The binder in this study covered a mostly helical face of a YbjN domain-containing protein from a Chlamydiota bacterium. Leucines and other nonpolar side chains ran through that surface, with charged residues around them. The binder was a 63-residue miniprotein that met the target mainly through its first and third helices.

Target sequence: MGRKKRAVSIPLNQNALLQFLNQKDFHPLFQKETDQTYLVMNIGEYEVPLFFLIRSENSLLQTLAYLPYQLQEKTLGETARLLHLLNKELDMPGFGLDEKEDLMFYRCVIPCVDGKISEELLLTYISCTRLACETFMGAIGTILSGSASIDELLKGKNE

Starting binder sequence: MSKELRRYVKRMYLRRLARFLKEDYGIDIPDYKNMSDDELKDVIEEVLRENGMDDFLRMIRRL

Predicted starting complex, target first:
């Protein structure tokens, strides 16, 4: 191939994602029951799975990292407010929760033109997700457990 | 709340990013723990520009 280099893309399908992530030494896993590729991120003492969902006839990639937290009715409102406030400050949000399924996650939705995704863009979203989770999972846990209010979190140097 | 939140997010994100740059990219920012948030942002932006890491520059643009 003698063409000048352009941004390299892969076709948006699970096999191509799996091959690319293996090539980049991410050690991806494949969940056959759901036909989904995923990574396991080590964040503090937790393992956080990051799933790659392909939707809308191979035109939409959704990345979904599941935080290992159980929602608590007593702190649900404060937790949801914290997630909202964090998302407002992030360029590639964001955190979310599902009260019915008792889930908390970091989800990005990426439109993929012509059924392809740029390799660089894919790596960026993986890094963005990991960095956001690494940065804020501790604070989220603190609010969720009731150990501090949002005001207390913002006032102090809680780490 | 809004100013306090922005300050908190800036502080936490910049320090985590500094650690991340060292651990994942081998880019050391000496003494970043003792810098003010504004000083650290400026240093990180310069480092990211020097290394062509435009995606990370976008991550901290609004901090």
């Amino acid at each position: 191939m003698g063409r000048k280099k352009r941004a390299v893309s892969i076709p948006l399908n699970q096999n191509a994602l799996l091959q690319f992530l293996n090539q980049k030494d991410f050690h991806p896993l494949f969940q056959k029951e759901t036909d989904q590729t995923y990574l396991v991120m080590n964040i503090g003492e937790y393992e956080v799975p990051l799933f790659f969902l392909i939707r809308s006839e191979n035109s939409l990639l959704q990345t979904l990292a599941y935080l290992p937290y159980q929602l608590q009715e007593k702190t649900l409102g404060e937790t949801a407010r914290l997630l909202h406030l964090l998302n407002k400050e992030l360029d590639m949000p964001g955190f979310g929760l599902d009260e019915k399924e008792d889930l908390m996650f970091y989800r990005c939705v990426i439109p993929c033109v012509d059924g392809k995704i740029s390799e660089e863009l894919l790596l960026t979203y993986i890094s963005c997700t990991r960095l956001a989770c690494e940065t804020f999972m501790g604070a989220i846990g603190t609010i969720l457990s009731g150990s501090a209010s949002i005001d207390e979190l913002l006032k102090g140097k809680n780490e | 709340m809004s100013k306090e939140l922005r300050r908190y997010v800036k502080r936490m994100y910049l320090r985590r990013l500094a650690r991340f740059l060292k651990e994942d990219y081998g880019i050391d920012i000496p003494d970043y723990k003792n810098m003010s948030d504004d000083e650290l942002k400026d240093v990180i932006e310069e480092v990211l520009r020097e290394n062509g890491m435009d995606d990370f520059l976008r991550m901290i643009r609004r901090l």

All structures and effects here came from a structural model, so they are plausible predictions that no experiment has checked. Each round mutated the reference, meaning the best binder so far, and was compared with it.

## Round 1: position 56

Phe56Ser, in the binder's third helix, had a strongly negative predicted effect. The phenylalanine had rested against the target's Ser127, and with serine the model could not place the binder reliably. Losing a large ring probably removed support from the interface or the binder's own fold. The starting design remained the reference.

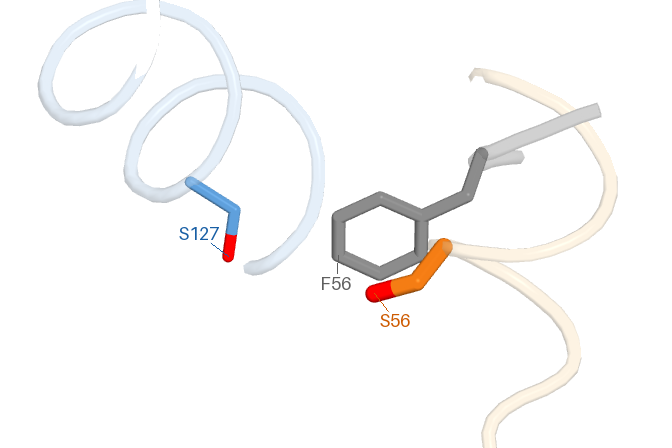
Phe56Ser near the target's Ser127, with the old side chain in gray, the new one in orange and target residues in blue. The close-ups each come from a single predicted structure, whose polar contacts are dashed; only those that persist from model to model count as bonds in the text.

## Round 2: position 2

Ser2Asp, at the start of the first helix, was predicted to stabilize the complex. Serine had only grazed the target's Lys88, whereas aspartate formed a salt bridge with it. That charge pairing was the likely benefit, though aspartate also suits the beginning of a helix. The mutation joined the reference.

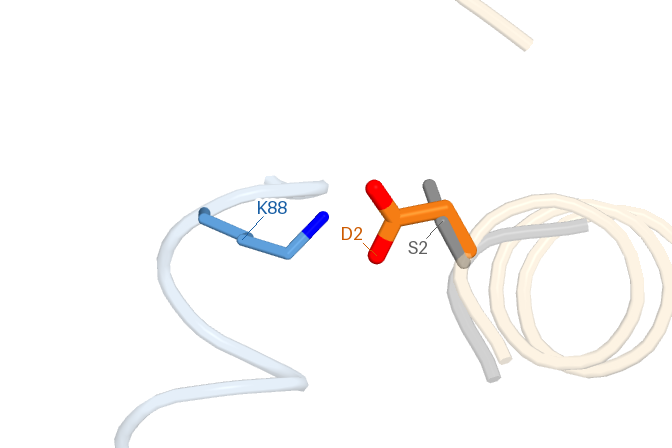
Ser2Asp beside the target's Lys88.

## Round 3: positions 16 and 62

For Arg16Asn with Arg62Lys, the predicted effect was positive. In the first helix, Arg16 had lain across the target's Leu131, Glu134 and Thr135 and hydrogen-bonded to the Glu134 backbone. The shorter asparagine still touched Leu131 and hydrogen-bonded to Thr135, while the binder's Arg19 gained a salt bridge to Glu134.

In the binder's tail, Lys62 kept a hydrogen bond to the backbone of the target's Lys88 but gave up the arginine's salt bridge to the target's Asp91. Binder residues 61 and 62 instead made backbone hydrogen bonds to Asp91. Both mutations were carried forward, their separate contributions unknown.

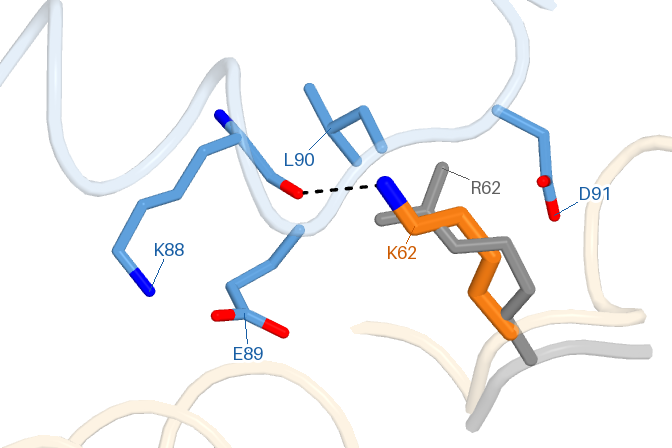
Arg62Lys with the target's Lys88, Glu89, Leu90 and Asp91.

## Round 4: positions 13 and 52

Tyr13Phe and Gly52Tyr together were predicted to destabilize the complex severely. Tyr13, in the first helix, had nestled against the target's Leu90, Leu131 and Phe136, but phenylalanine kept only Leu131. Tyr52, in a binder loop, reached the target's Arg3, and the tail lost its backbone hydrogen bonds to the target's Asp91. Either mutation could have been responsible, and neither was kept.

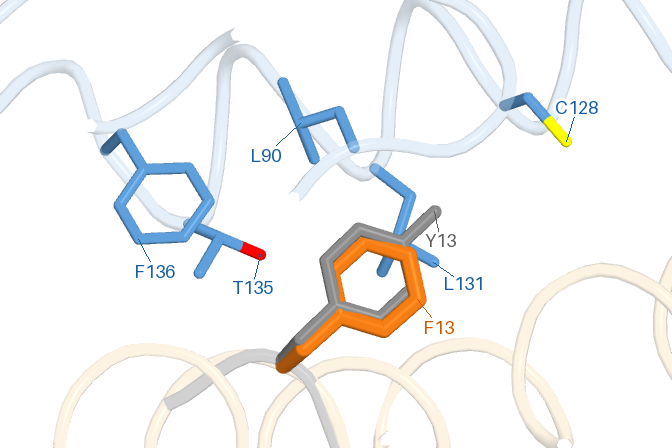
Tyr13Phe among the target's Leu90, Leu131 and Phe136.

## Round 5: position 13

Tyr13Phe alone had a negative predicted effect. Again the ring lost the target's Leu90 and Phe136 and held only Leu131. The two side chains differ by just a hydroxyl, which may have supplied the reach or orientation needed to fill this nonpolar patch. Tyrosine stayed.

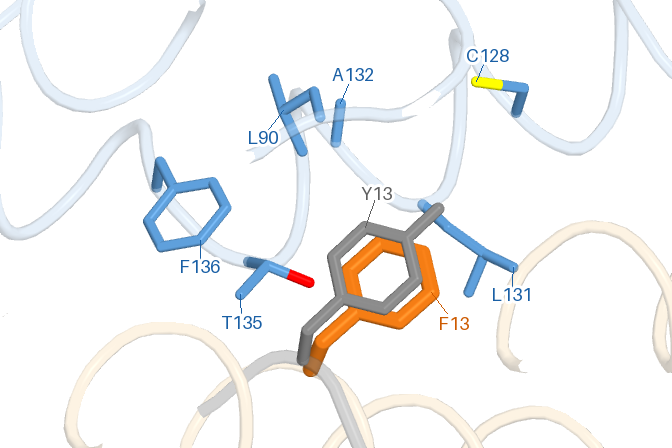
Tyr13Phe with the target's Leu90, Leu131, Thr135 and Phe136.

## Round 6: positions 5 and 12

The first-helix pair Leu5Ile and Met12Asp was predicted to stabilize the complex. Isoleucine kept leucine's packing against the target's Leu85 and Leu154 while dropping its contact with Glu89. Position 12 remained peripheral, with aspartate just brushing the target's Thr135 and Lys157.

Nearby, the binder's Arg6 formed a salt bridge to the target's Glu89, and its Tyr8 traded the target's Leu153 for Leu86. The helix may have settled a little differently, though neither mutation could be credited alone. Both entered the reference.

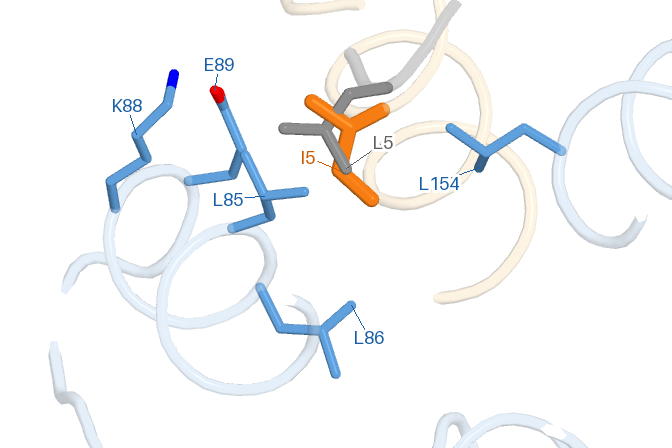
Leu5Ile near the target's Leu85, Glu89 and Leu154.

## Round 7: positions 52 and 59

The predicted effect of Gly52Tyr with Met59Val was negative. Tyr52, like the glycine, hardly met the target's Glu120. In the third helix, valine retained methionine's partners, the target's Met92 and Cys128, but the binder's Arg61 lost its backbone hydrogen bond to the target's Asp91. A short, branched side chain may have fitted less well than flexible methionine. The pair was dropped.

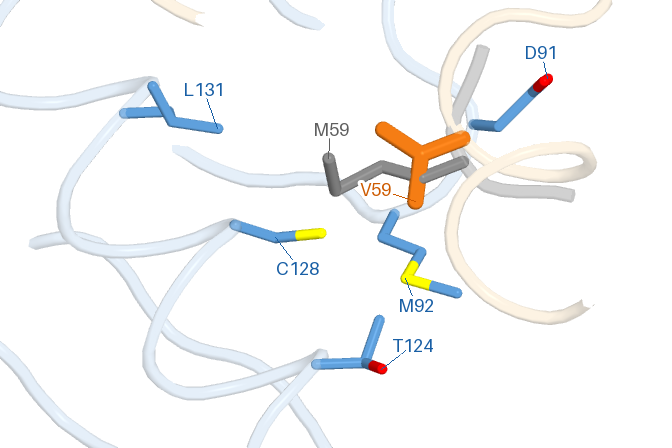
Met59Val beside the target's Met92 and Cys128.

## Round 8: positions 13 and 20

Tyr13Arg with Phe20His was predicted to be highly destabilizing. Both original rings had leaned on the target's Leu131, with Tyr13 also covering Leu90 and Phe136, and Phe20 covering Ser127. The mutant had no dependable binding position in the model. Charged and polar replacements probably suited this greasy surface poorly, and both were discarded.

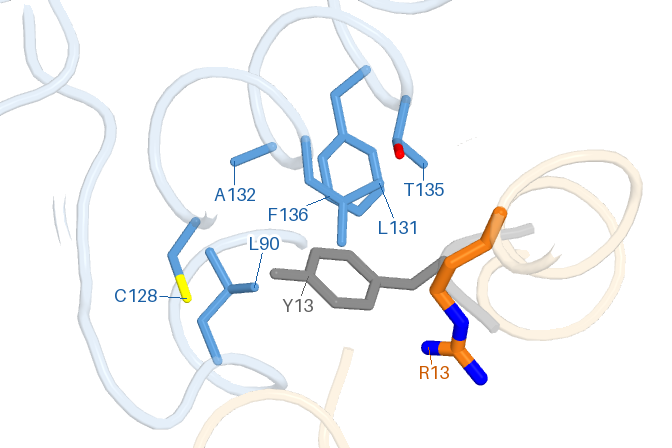
Tyr13Arg near the target's Leu90, Leu131 and Phe136.

## Round 9: positions 6 and 12

Arg6Glu and Asp12Glu left predicted stability essentially unchanged. Glu6 still lay against the target's Glu89, but a salt bridge had become a meeting of like charges. Glu12 stayed at the margin. This tolerance suggested that the bridge mattered little, perhaps because water screened the charges. The reference did not change.

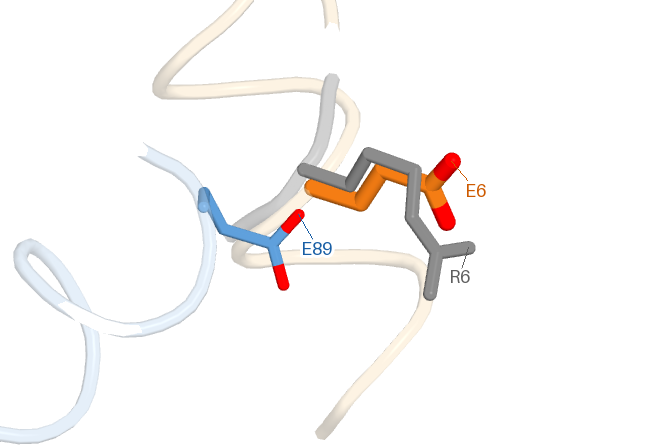
Arg6Glu next to the target's Glu89.

## Round 10: positions 11 and 59

Combining Arg11Ser with Met59His gave a large negative predicted effect. Arg11, in the first helix, had hydrogen-bonded to the backbone of the target's Lys157, while serine made no lasting contact. Histidine kept the target's Met92 but lost Cys128, and the binder's Tyr13 and Phe20 also lost some packing. Both helices appeared to lose their grip, and the pair was rejected.

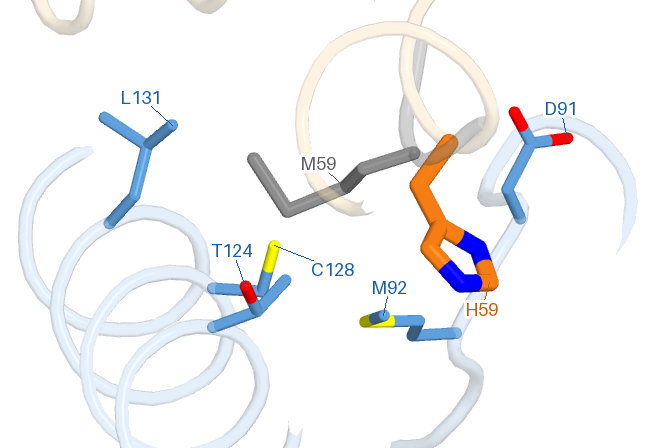
Met59His with the target's Met92 and Cys128.

## Round 11: positions 1 and 4

Met1Gln and Glu4Val were predicted to destabilize the complex substantially. Glutamine exchanged methionine's packing on the target's Leu85 and Ile150 for hydrogen bonds to Arg81 and Asp151. Valine kept touching the target's Leu154 and removed a like-charge encounter with Asp151, but the backbone hydrogen bond to Asn158 disappeared. The new polar contacts may have been poor compensation for lost nonpolar cover. Neither mutation was retained.

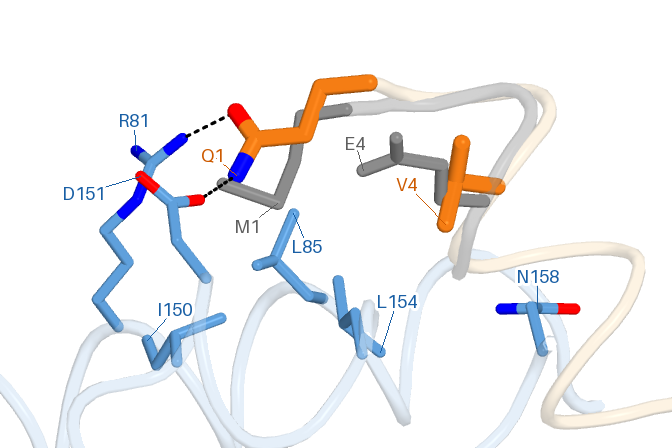
Met1Gln and Glu4Val near the target's Arg81, Leu85, Ile150, Asp151 and Leu154.

## Round 12: position 52

By itself, Gly52Tyr had a neutral predicted effect. Glycine had skimmed the target's Glu120, and the tyrosine touched the target's Gly2 without apparent benefit, so it was not adopted. This pointed toward Met59Val as the likelier cause of the loss in round 7.

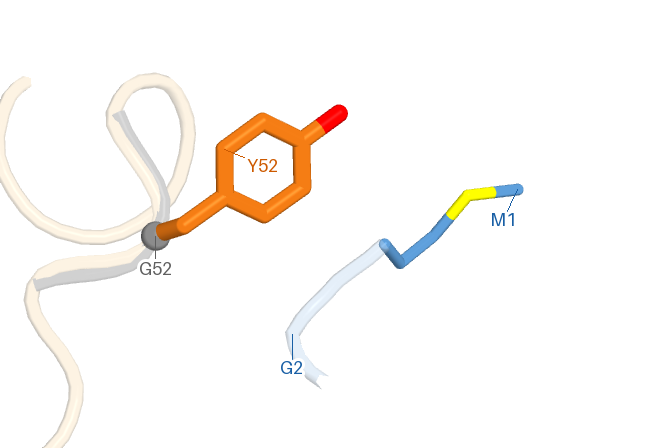
Gly52Tyr near the target's Met1 and Gly2.

## Round 13: positions 4 and 17

For Glu4Arg with Leu17Asn, the predicted effect was sharply negative, and the model found no convincing arrangement of the complex. Glu4 had contacted the target's Leu154 and Asn158 and sat near Asp151, which an arginine might have complemented. Leu17 had scarcely touched the target's Leu131, so it may have mattered more to the binder's own core. The contacts could not settle the cause, and both mutations were dropped.

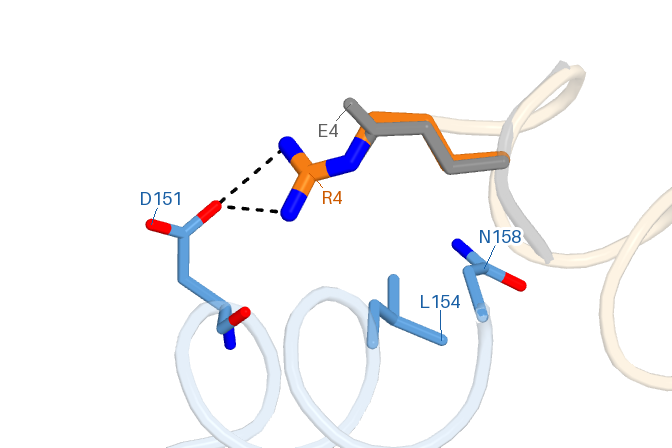
Glu4Arg with the target's Asp151, Leu154 and Asn158.

## Round 14: position 58

Arg58Ser, in the third helix, made no appreciable difference to predicted stability. Both side chains had only fleeting contact with the target's Asp91, so there was probably little to lose. The reference kept its arginine.

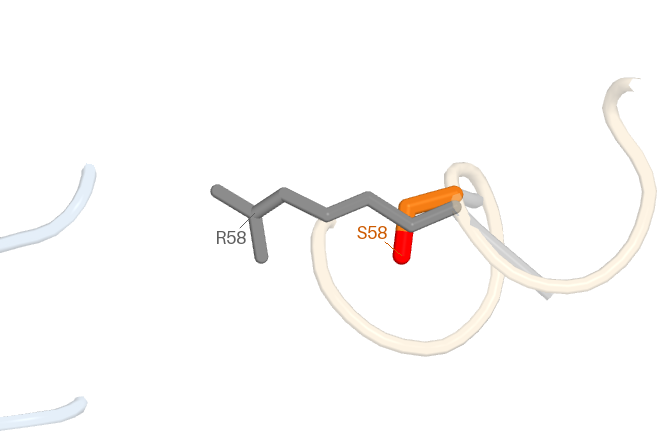
Arg58Ser, with no target residue close enough to be drawn.

## Round 15: position 5

Ile5Ala was predicted to destabilize the complex. Isoleucine had spanned the target's Leu85 and Leu154, while alanine reached only Leu85. A single methyl group was probably too small to fill the space between them, and isoleucine stayed.

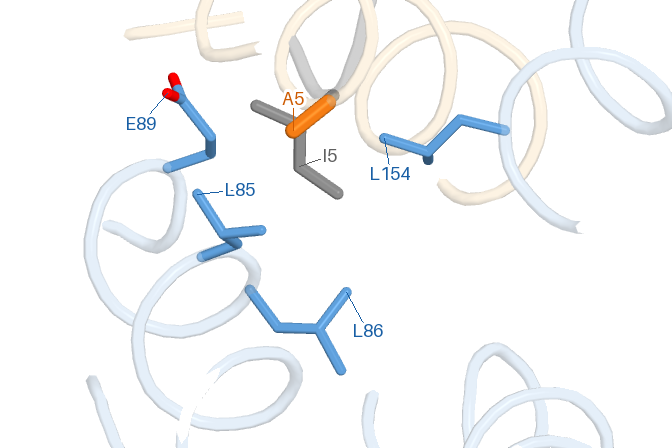
Ile5Ala between the target's Leu85 and Leu154.

## Round 16: positions 11 and 16

Arg11Lys with Asn16Ala had a markedly negative predicted effect. Lysine preserved the hydrogen bond to the backbone of the target's Lys157. Alanine rested on the target's Leu131 and Thr135 but could not replace asparagine's hydrogen bond to Thr135. The binder's tail also lost its backbone bonds to the target's Asp91. These losses may have added up, though neither mutation was tested alone. Both were set aside.

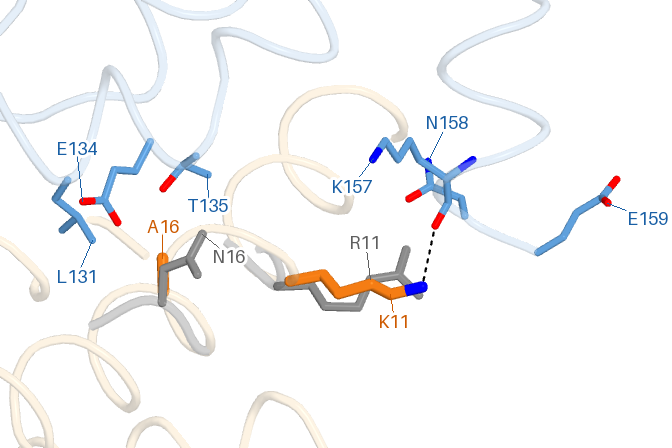
Asn16Ala and Arg11Lys with the target's Leu131, Thr135 and Lys157.

## Round 17: positions 5 and 53

Ile5Val and Met53His were predicted to cause a large destabilization. Valine still reached the target's Leu85 and Leu154, although the binder's Glu4 slipped off Leu154. Histidine, in a binder loop, lost methionine's faint contact with the target's Glu120. Such small contact changes did not explain the size of the drop. The pair was not kept.

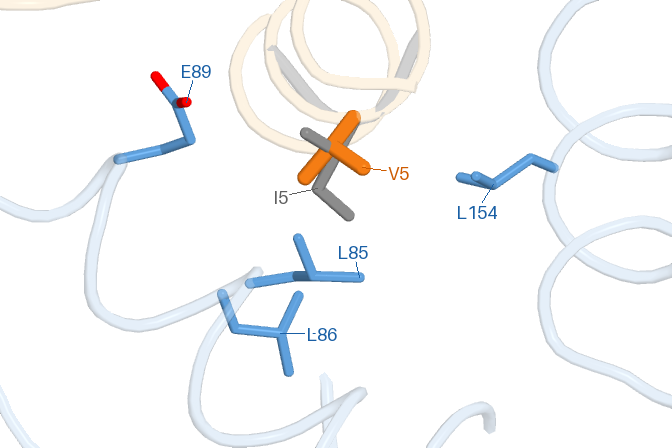
Ile5Val near the target's Leu85 and Leu154.

## Round 18: positions 56 and 62

The predicted effect of Phe56Ile with Lys62Arg was strongly negative. Phe56 had covered the target's Thr124, Ser127 and Leu131, whereas isoleucine made no persistent target contact. Arg62 regained a salt bridge to the target's Asp91 but lost Lys88 and Glu89. Since earlier references had carried Arg62, and round 1 had also suffered without Phe56, the missing ring was the stronger suspect. The reference stood.

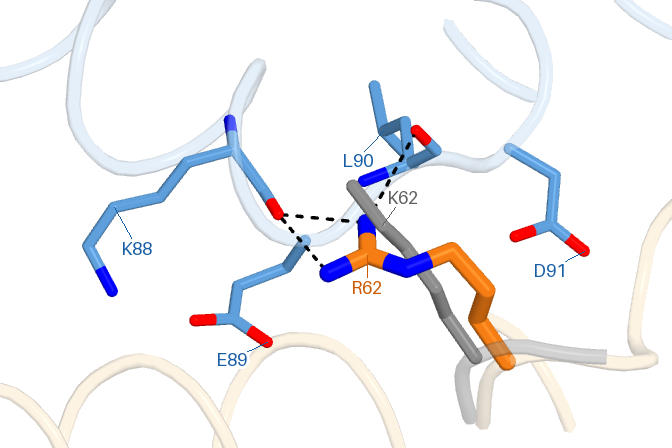
Lys62Arg with the target's Lys88, Glu89 and Asp91.

## Round 19: positions 55 and 59

Asp55Arg and Met59Ile, both in the third helix, were predicted to destabilize the complex greatly. Arginine turned a like-charge pairing with the target's Glu120 into a salt bridge but lost a hydrogen bond to the Leu121 backbone. Isoleucine kept the target's Met92 and Cys128. Farther away, the binder's Glu4 and Ile5 both left the target's Leu154, hinting that the whole binder had shifted. Neither mutation was carried forward.

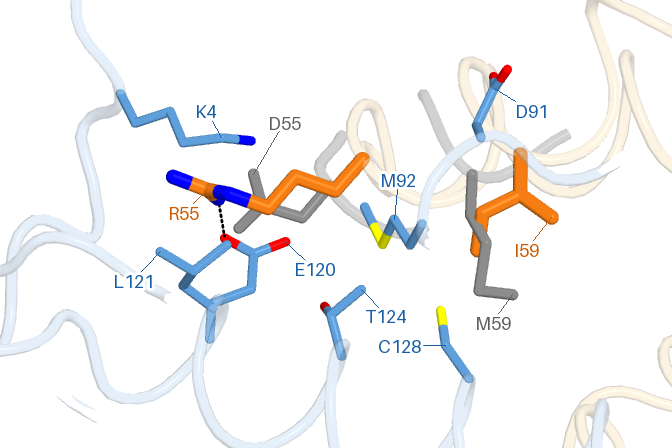
Asp55Arg and Met59Ile with the target's Glu120, Leu121, Met92 and Cys128.

## What this target wants

The best design was the one from round 6, carrying Ser2Asp, Leu5Ile, Met12Asp, Arg16Asn and Arg62Lys. Its modelled interface was confident, and its predicted stability was far better than that of the starting binder.

Final binder sequence: MDKEIRRYVKRDYLRNLARFLKEDYGIDIPDYKNMSDDELKDVIEEVLRENGMDDFLRMIRKL

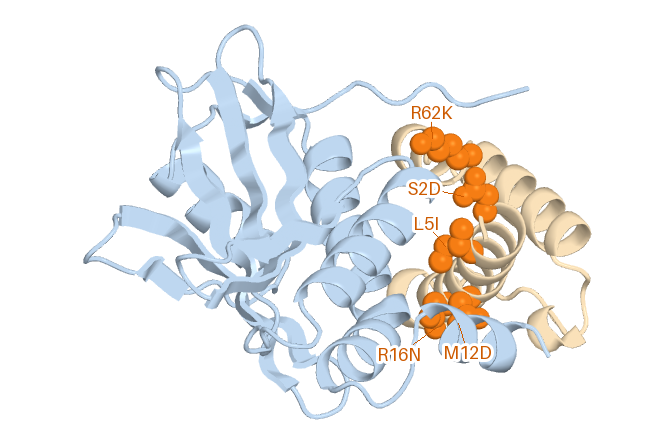
The final complex, with the target in pale blue, the binder in pale orange and side chains that differ from the start as orange spheres.

The predictions favored aromatic residues around the target's Leu131: tyrosine specifically at binder position 13, and phenylalanine at 56 and probably 20. They favored a bulky aliphatic residue at binder position 5, between the target's Leu85 and Leu154. Methionine looked preferable at binder positions 1 and 59, though these were only changed in pairs.

At the edges, the clearest predicted gain came from the binder's Asp2 facing the target's Lys88. The binder's Asn16, bonded to the target's Thr135, and its Lys62, beside the target's Lys88 and Asp91, were favored as a pair. Binder positions 6, 12, 52 and 58 appeared tolerant of the changes tried.

The predictions argued against shrinking the nonpolar anchors or making them polar. They also argued against judging a mutation by charge alone, since new salt bridges did not rescue designs that lost packing elsewhere.